The target is an Adh short domain containing protein from Tenebrionidae.

Target sequence: MKANNINGHIIHINSIFGHNVPNYPNLNVYPASKYAVTALTETLRQELNQLGSKIRITSVSPGLVETELTTLNKKLTPDLKASLEKMPIIKSEDIADGVVYVLSTPEHVQVHELMIKPVGETY

Starting nanobody, numbered sequentially along the chain: QVQLQESGGGLVQAGGSLRLSCAASGRTSNIEVMGWFRKAPGKEREFVAAIRIRRDRIYYADSVKGRFAFSRDNAKNTVYLQMNSLKPEDTAVYYCVAIAIPILPDHGVLIKFYWGQGTQVTVSS

Folding the sequences together gives this model.
């Protein structure tokens, strides 16, 4: 694995809209939805503990990002589209702040979930 | 898609200094973090230092604070780790890492890690 696991720390991205599959190169985890990814993360954490593994696992859940807004606007009714276009967004640099924090924690600290939402988001 | 080339490792006596460099090439526009990890024999890889590219904020592991200095040359996509007051405990293979967080229309948010080949640092007592 080289994409989403460094030094025994698995970090994957979850979305408030249940979007996208996090990469997990040391274990073949295939997330399907936001709730399924959250449950799978906890199940995997518990299985790693049962195996005596020191591998840490963190779920990072960003709020609405600009690209998701653009994709959703193509598929939505006018009323829902107008509501979503008023929502504040998260940028990749905001997500990067969270990722570096998680990576910099000492080995005994397990960050289970980090949710990063913009101020004023109603979801 | 991103290639990292480290240099600057070597053998040095305790108390000495080394300067590591890591040059990034390829599709570097989505890189949000560059940093250094190290792996000593019999230990897990550990975080050393990282910089947030767009916010110029630098993070250090407690074990290297005050001794190591991270810097960046934006024009050359290159980061440096100045390692001063080296100790035998700093002996490790040092790996450069780049972290990209692309946001794609069809895939949403992704996180990608790119690693260098590593450079050996050996600190003799």
């Amino acid at each position: 694995m080289k994409a989403n696991n460094i030094n025994g720390h698995i970090i994957h991205i979850n979305s408030i809209f249940g979007h996208n599959v996090p990469n997990y190169p040391n274990l073949n985890v295939y997330p399907a939805s936001k709730y399924a990814v959250t449950a799978l993360t906890e199940t995997l954490r518990q299985e790693l503990n049962q195996l005596g593994s020191k591998i840490r696992i963190t779920s990072v859940s960003p709020g609405l990002v600009e690209t998701e807004l653009t994709t959703l606007n193509k598929k939505l009714t006018p009323d829902l589209k107008a509501s979503l276009e008023k929502m504040p967004i998260i940028k990749s640099e905001d997500i990067a702040d969270g990722v570096v924090y998680v990576l910099s924690t000492p080995e005994h600290v397990q960050v289970h979930e980090l949710m990063i939402k913009p101020v004023g988001e109603t979801y | 898609q991103v290639q990292l080339q480290e240099s600057g490792g070597g053998l040095v006596q305790a108390g000495g200094s080394l300067r590591l460099s890591c040059a990034a090439s390829g599709r570097t526009s989505n890189i949000e973090v560059m940093g250094w990890f190290r792996k000593a024999p019999g230990k897990e890889r550990e975080f050393v230092a990282a910089i947030r590219i767009r916010r110029d904020r630098i993070y250090y592991a407690d074990s290297v604070k005050g001794r190591f200095a991270f810097s960046r040359d934006n024009a050359k996509n290159t980061v440096y780790l100045q390692m001063n007051s080296l100790k035998p405990e700093d002996t490790a293979v040092y790996y450069c890492v780049a972290i990209a967080i692309p946001i794609l229309p069809d895939h949403g948010v992704l996180i990608k890690f790119y690693w260098g080949q590593g450079t050996q640092v050996t600190v003799s007592s």

All structures and binding outcomes described here came from computation, and none was measured.

The first round, I103T+I111V in the binder's CDR3, was predicted to boost binding. Residue 111 still packed against target I13 and V99, but as valine it also met I11 and formed a backbone hydrogen bond with it. T103 kept only its packing on target T67. The pose shifted, bringing binder E44 and R45 to target E107 and taking binder E32 away from S92. The smaller valine may have let the loop approach the target strand, although neither mutation was tested alone. This design became the parent.

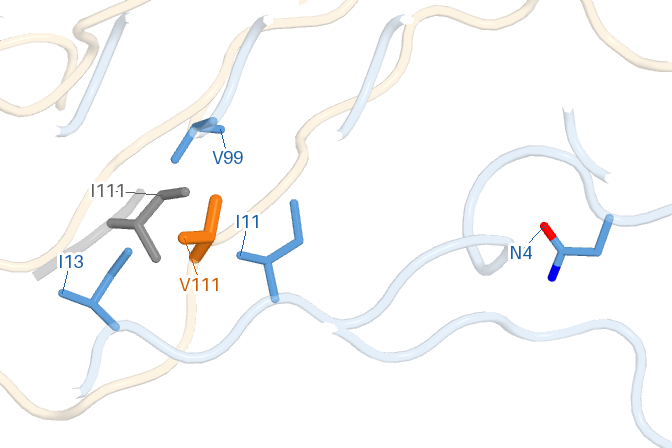
I111V is shown with target I11, I13 and V99, with the old side chain gray, the new one orange and target residues blue. Throughout, dashed lines are the polar contacts of just the one model drawn; the description keeps to bonds found in a majority of the models.

T103V+P105L ranked far lower than the parent. Binder T103 had rested on target T67, and P105 on Y30, E68 and T71, but the variant had no reliable pose. Losing a proline loosens a backbone, which may have unsettled CDR3, though the missing threonine hydroxyl could also have mattered.

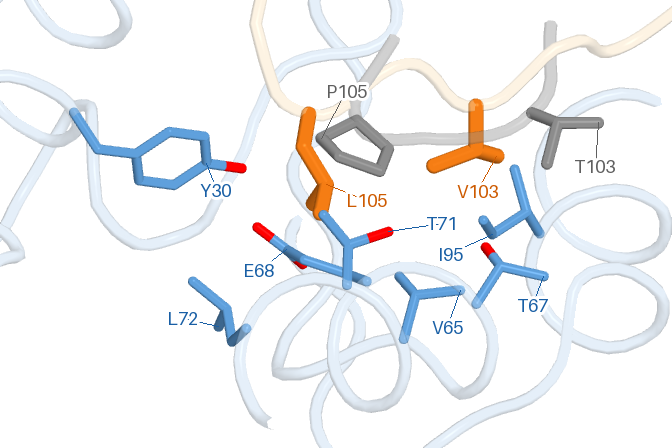
P105L and T103V are shown near target Y30, T67, E68 and T71.

With D106I, the modelled interface deteriorated. The CDR3 aspartate had only grazed target T71, and the isoleucine merely brushed Y30 and K34, while binder L104 lost its packing on target I13. A hydrophobic side chain apparently found little to bury itself against here.

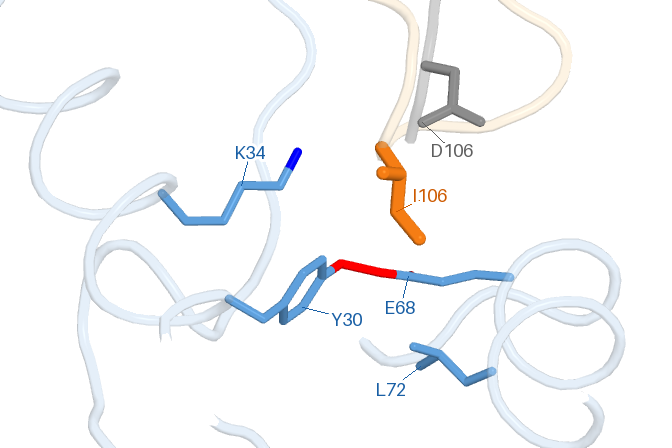
D106I is shown near target Y30 and K34, with the old binder laid onto the new pose.

P105G+F113N was predicted to be very harmful, and no convincing complex emerged. Binder F113, in CDR3, had covered target I11 and L103, a nonpolar patch that a small, polar asparagine would fill poorly. Glycine also made the backbone at 105 much freer, so either mutation could have been responsible.

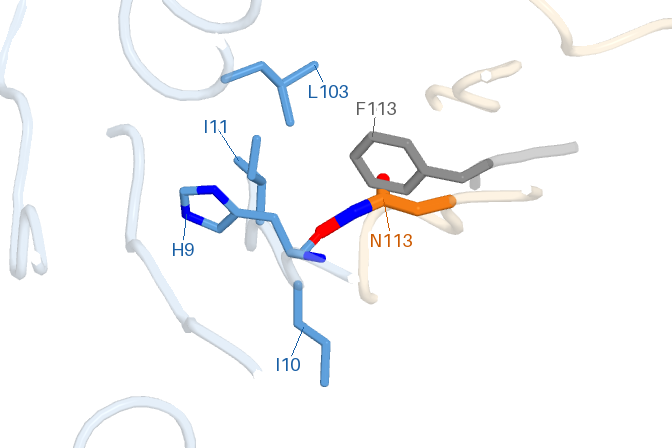
F113N is shown with target H9, I10, I11 and L103.

P102M ranked lower. The CDR3 proline had packed against target I13, whereas methionine made no lasting contact. The pose moved, restoring the hydrogen bond from binder E32 to target S92 but separating binder E44 and R45 from E107. The compact ring probably held the loop against I13 in a way that a flexible chain could not.

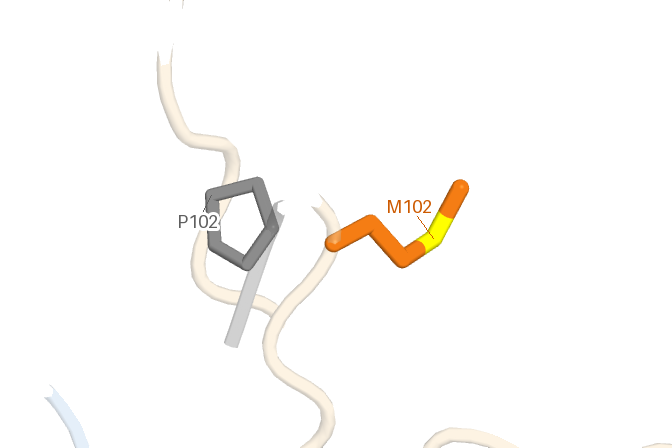
P102M is shown with the old binder laid onto the new pose and no target residue close enough to draw.

P105Y+V111N was predicted to diminish binding sharply, leaving no dependable pose. Binder V111 had sat among target I11, I13 and V99, where a polar amide would be costly to bury. That was a plausible cause, but the simultaneous replacement of P105 by a bulky ring prevented a firm assignment.

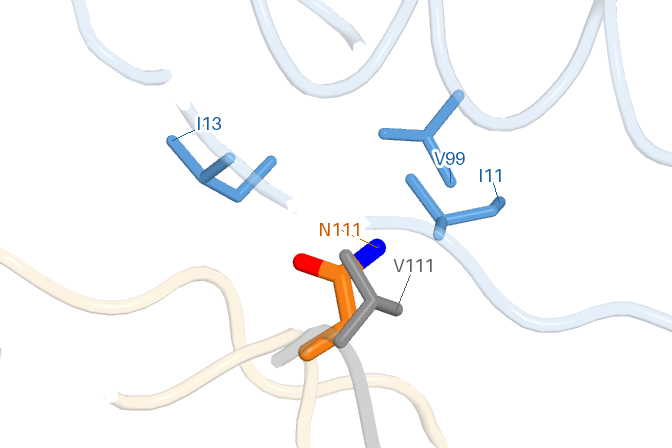
V111N is shown with target I11, I13 and V99.

The modelled interface also deteriorated with R52Y+L110N. In CDR2, tyrosine preserved the arginine's packing on target E93 and A96 but gave up its salt bridge to D97. In CDR3, N110 gained a hydrogen bond to target H12, which leucine had hardly touched. The new bond may not have made up for leaving D97 without a polar partner at 52, but the two effects were not separated.

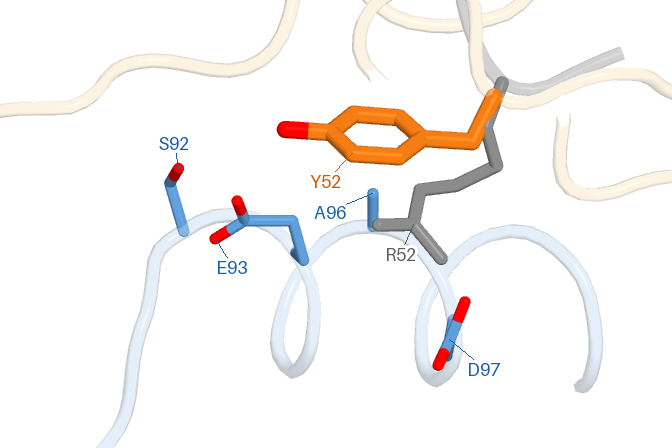
R52Y is shown with target S92, E93, A96 and D97.

Y59A+P105S ranked much lower and could not be placed on the target with confidence. Binder Y59, in CDR2, had hydrogen-bonded to target D97 and packed on V100, and alanine was too short for either role. Serine, meanwhile, removed the proline's restraint on CDR3.

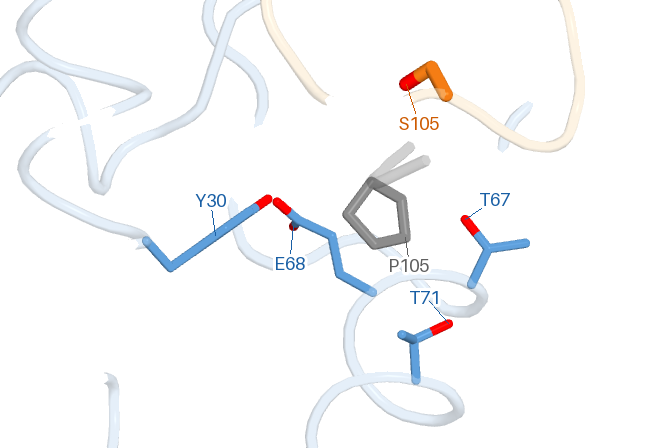
P105S is shown near target Y30, T67, E68 and T71, with the variant laid onto the parent's pose.

L110F+V111D was predicted to be strongly harmful, again without a credible pose. Binder L110 had only skimmed the target strand from I10 to H12, while V111 was closely engaged. Putting a charge among target I11, I13 and V99 seemed the likelier problem, although the larger phenylalanine could have contributed.

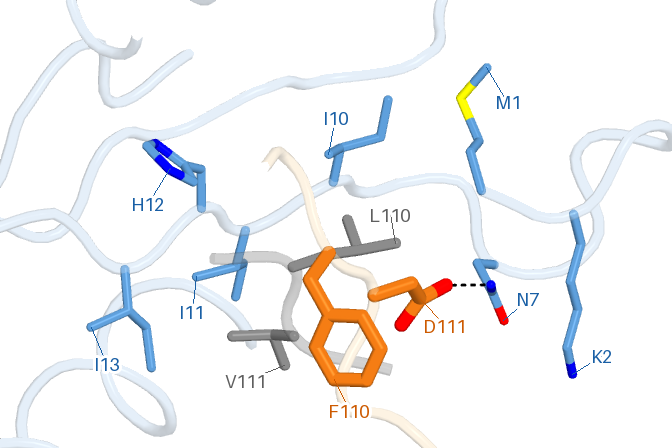
V111D and L110F are shown beside target I10, I11, H12 and I13.

Y59F+P102L was predicted to diminish binding. Binder F59 still packed on target V100 but lacked the hydroxyl that had bonded to D97. L102 lost the proline's contact with target I13, and the pose drifted away from E107. The resemblance to P102M suggested that losing the proline explained at least part of the decline.

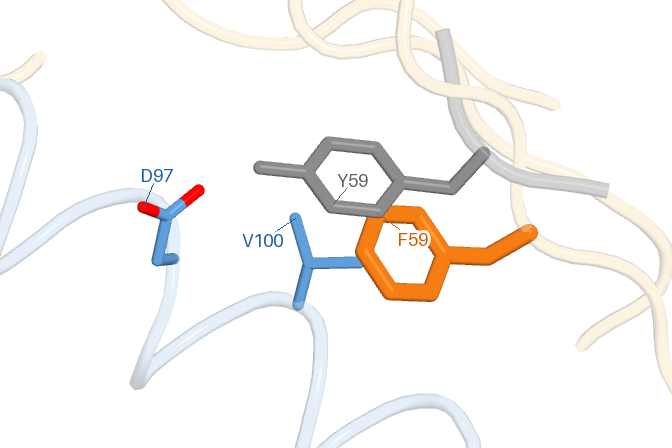
Y59F is shown with target D97 and V100.

D106N+V111I ranked far below the parent and yielded no trustworthy pose. Binder D106 had made little contact, and isoleucine at 111 had packed on target I13 and V99 in the starting design. The extra bulk may have suited the shifted loop poorly, or the aspartate's charge may have mattered, but the contacts did not explain so large a drop.

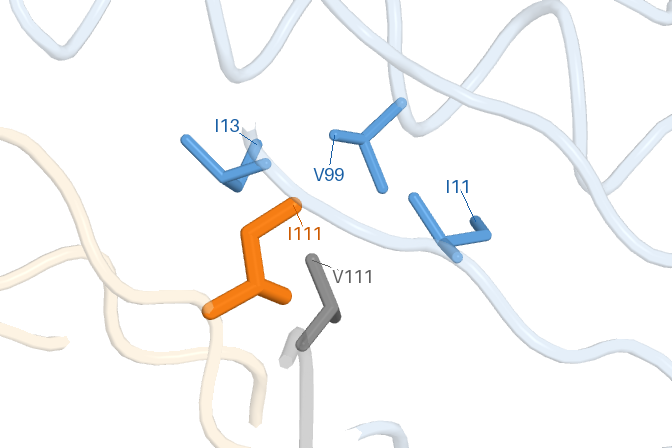
V111I is shown with target I11, I13 and V99.

I99Y alone was predicted to be severely harmful. This CDR3 isoleucine had packed against target L103, and with tyrosine no confident arrangement was found. The long ring and its hydroxyl probably did not fit the nonpolar space available.

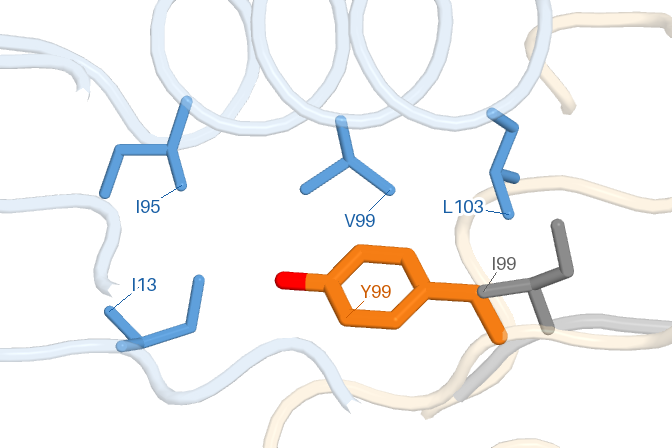
I99Y is shown with target I13, I95, V99 and L103.

T103L was predicted to be harmless, ranking about level with the parent. The binder's leucine packed on target S92 and I95 and made a backbone hydrogen bond to T67, while neighbouring L104 moved from target I13 to T67. These exchanges seemed to balance, and the parent kept its threonine.

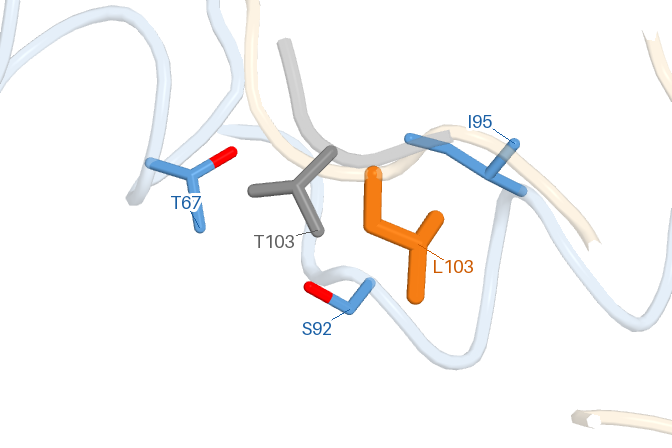
T103L is shown with target T67, S92 and I95.

With V33I, the modelled interface improved. In CDR1, valine had reached only target V100, whereas isoleucine also packed against A96 and V99. The added carbon apparently filled space along the hydrophobic face of this helix. In CDR3, T103 traded packing on target T67 for a backbone hydrogen bond, and L104 moved from I13 to T67. The mutation was carried into the new parent.

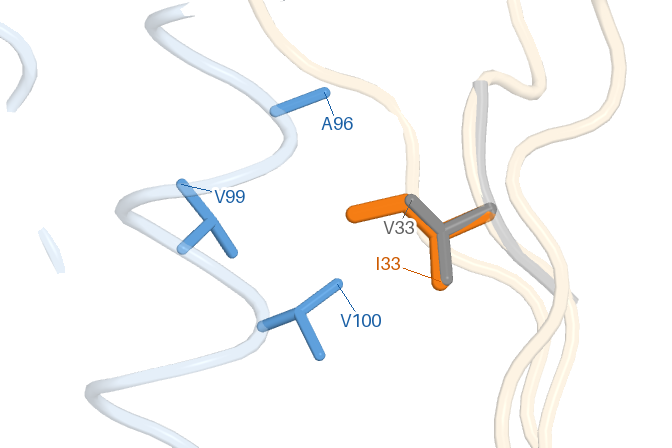
V33I is shown with target A96, V99 and V100.

R52T was predicted to be helpful. The binder's arginine had formed a salt bridge with target D97 and a hydrogen bond to the backbone of E93. Threonine instead hydrogen-bonded to D97 and packed on it and A96. Binder R55 left the like-charged target K91 and gained salt bridges to D94 and D97, although binder R57 lost its own to D97. Position 52 therefore did not need a charge. A short side chain that could still bond to D97, as tyrosine had not, may have made room for R55. This variant became the parent.

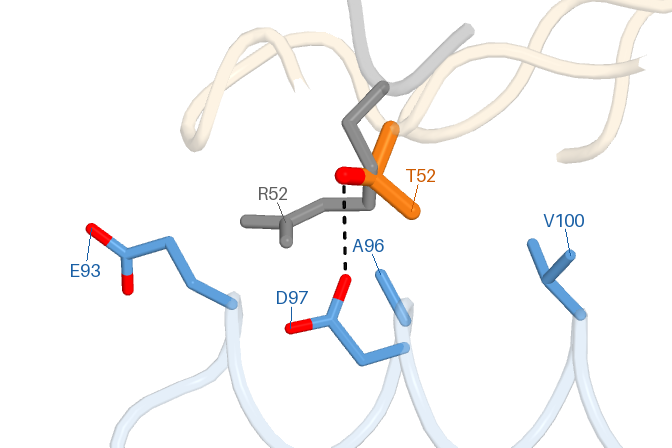
R52T is shown with target E93, A96, D97 and V100.

L104R ranked lower than that parent. The CDR3 arginine packed on target T67 just as leucine had, and found no salt bridge. Binder P105 gained contact with target E68, while R45 lost its hydrogen bond to the backbone of I6. An unpaired charge may have been the cost, though the contacts gave no clear answer.

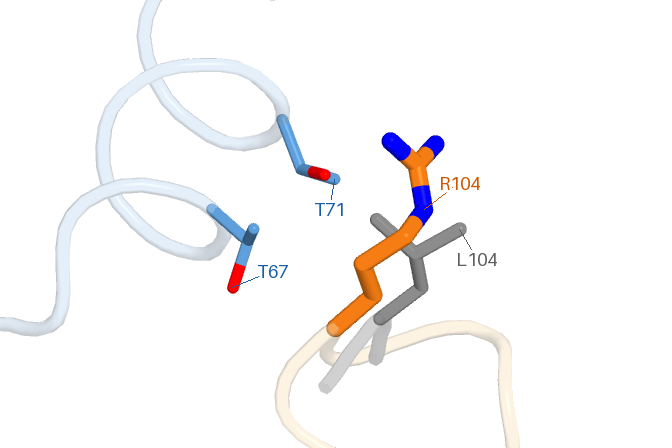
L104R is shown with target T67 and T71.

The best design overall was V33I+R52T+I103T+I111V. It ranked far higher than the starting nanobody, and its interface was predicted with moderate confidence.

Final sequence: QVQLQESGGGLVQAGGSLRLSCAASGRTSNIEIMGWFRKAPGKEREFVAAITIRRDRIYYADSVKGRFAFSRDNAKNTVYLQMNSLKPEDTAVYYCVAIAIPTLPDHGVLVKFYWGQGTQVTVSS

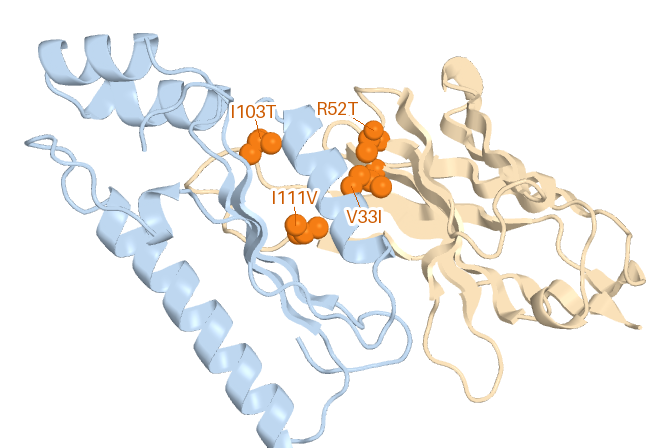
The whole final complex is shown with the target pale blue, the binder pale orange and the side chains that differ from the start as orange spheres.

Against this target, the predictions favored closely fitted nonpolar side chains over the helix bearing A96, V99, V100 and L103 and the strand bearing I11 and I13. On the binder, that meant isoleucine at 33 and 99, valine at 111 and phenylalanine at 113, with the backbones of V109 and V111 hydrogen-bonded to the strand. At the target's acidic D94 and D97, they favored a short hydroxyl side chain at binder 52, tyrosine at 59 and arginine at 55. Binder 103, beside target T67, accepted threonine or leucine.

The predictions argued for keeping binder P102 and probably P105, although the latter was only ever replaced alongside another mutation. They disfavored a large aromatic at 99, isoleucine at the peripheral position 106 and arginine at 104, and, on the weaker evidence of paired mutations, polar or charged residues at 111 and 113.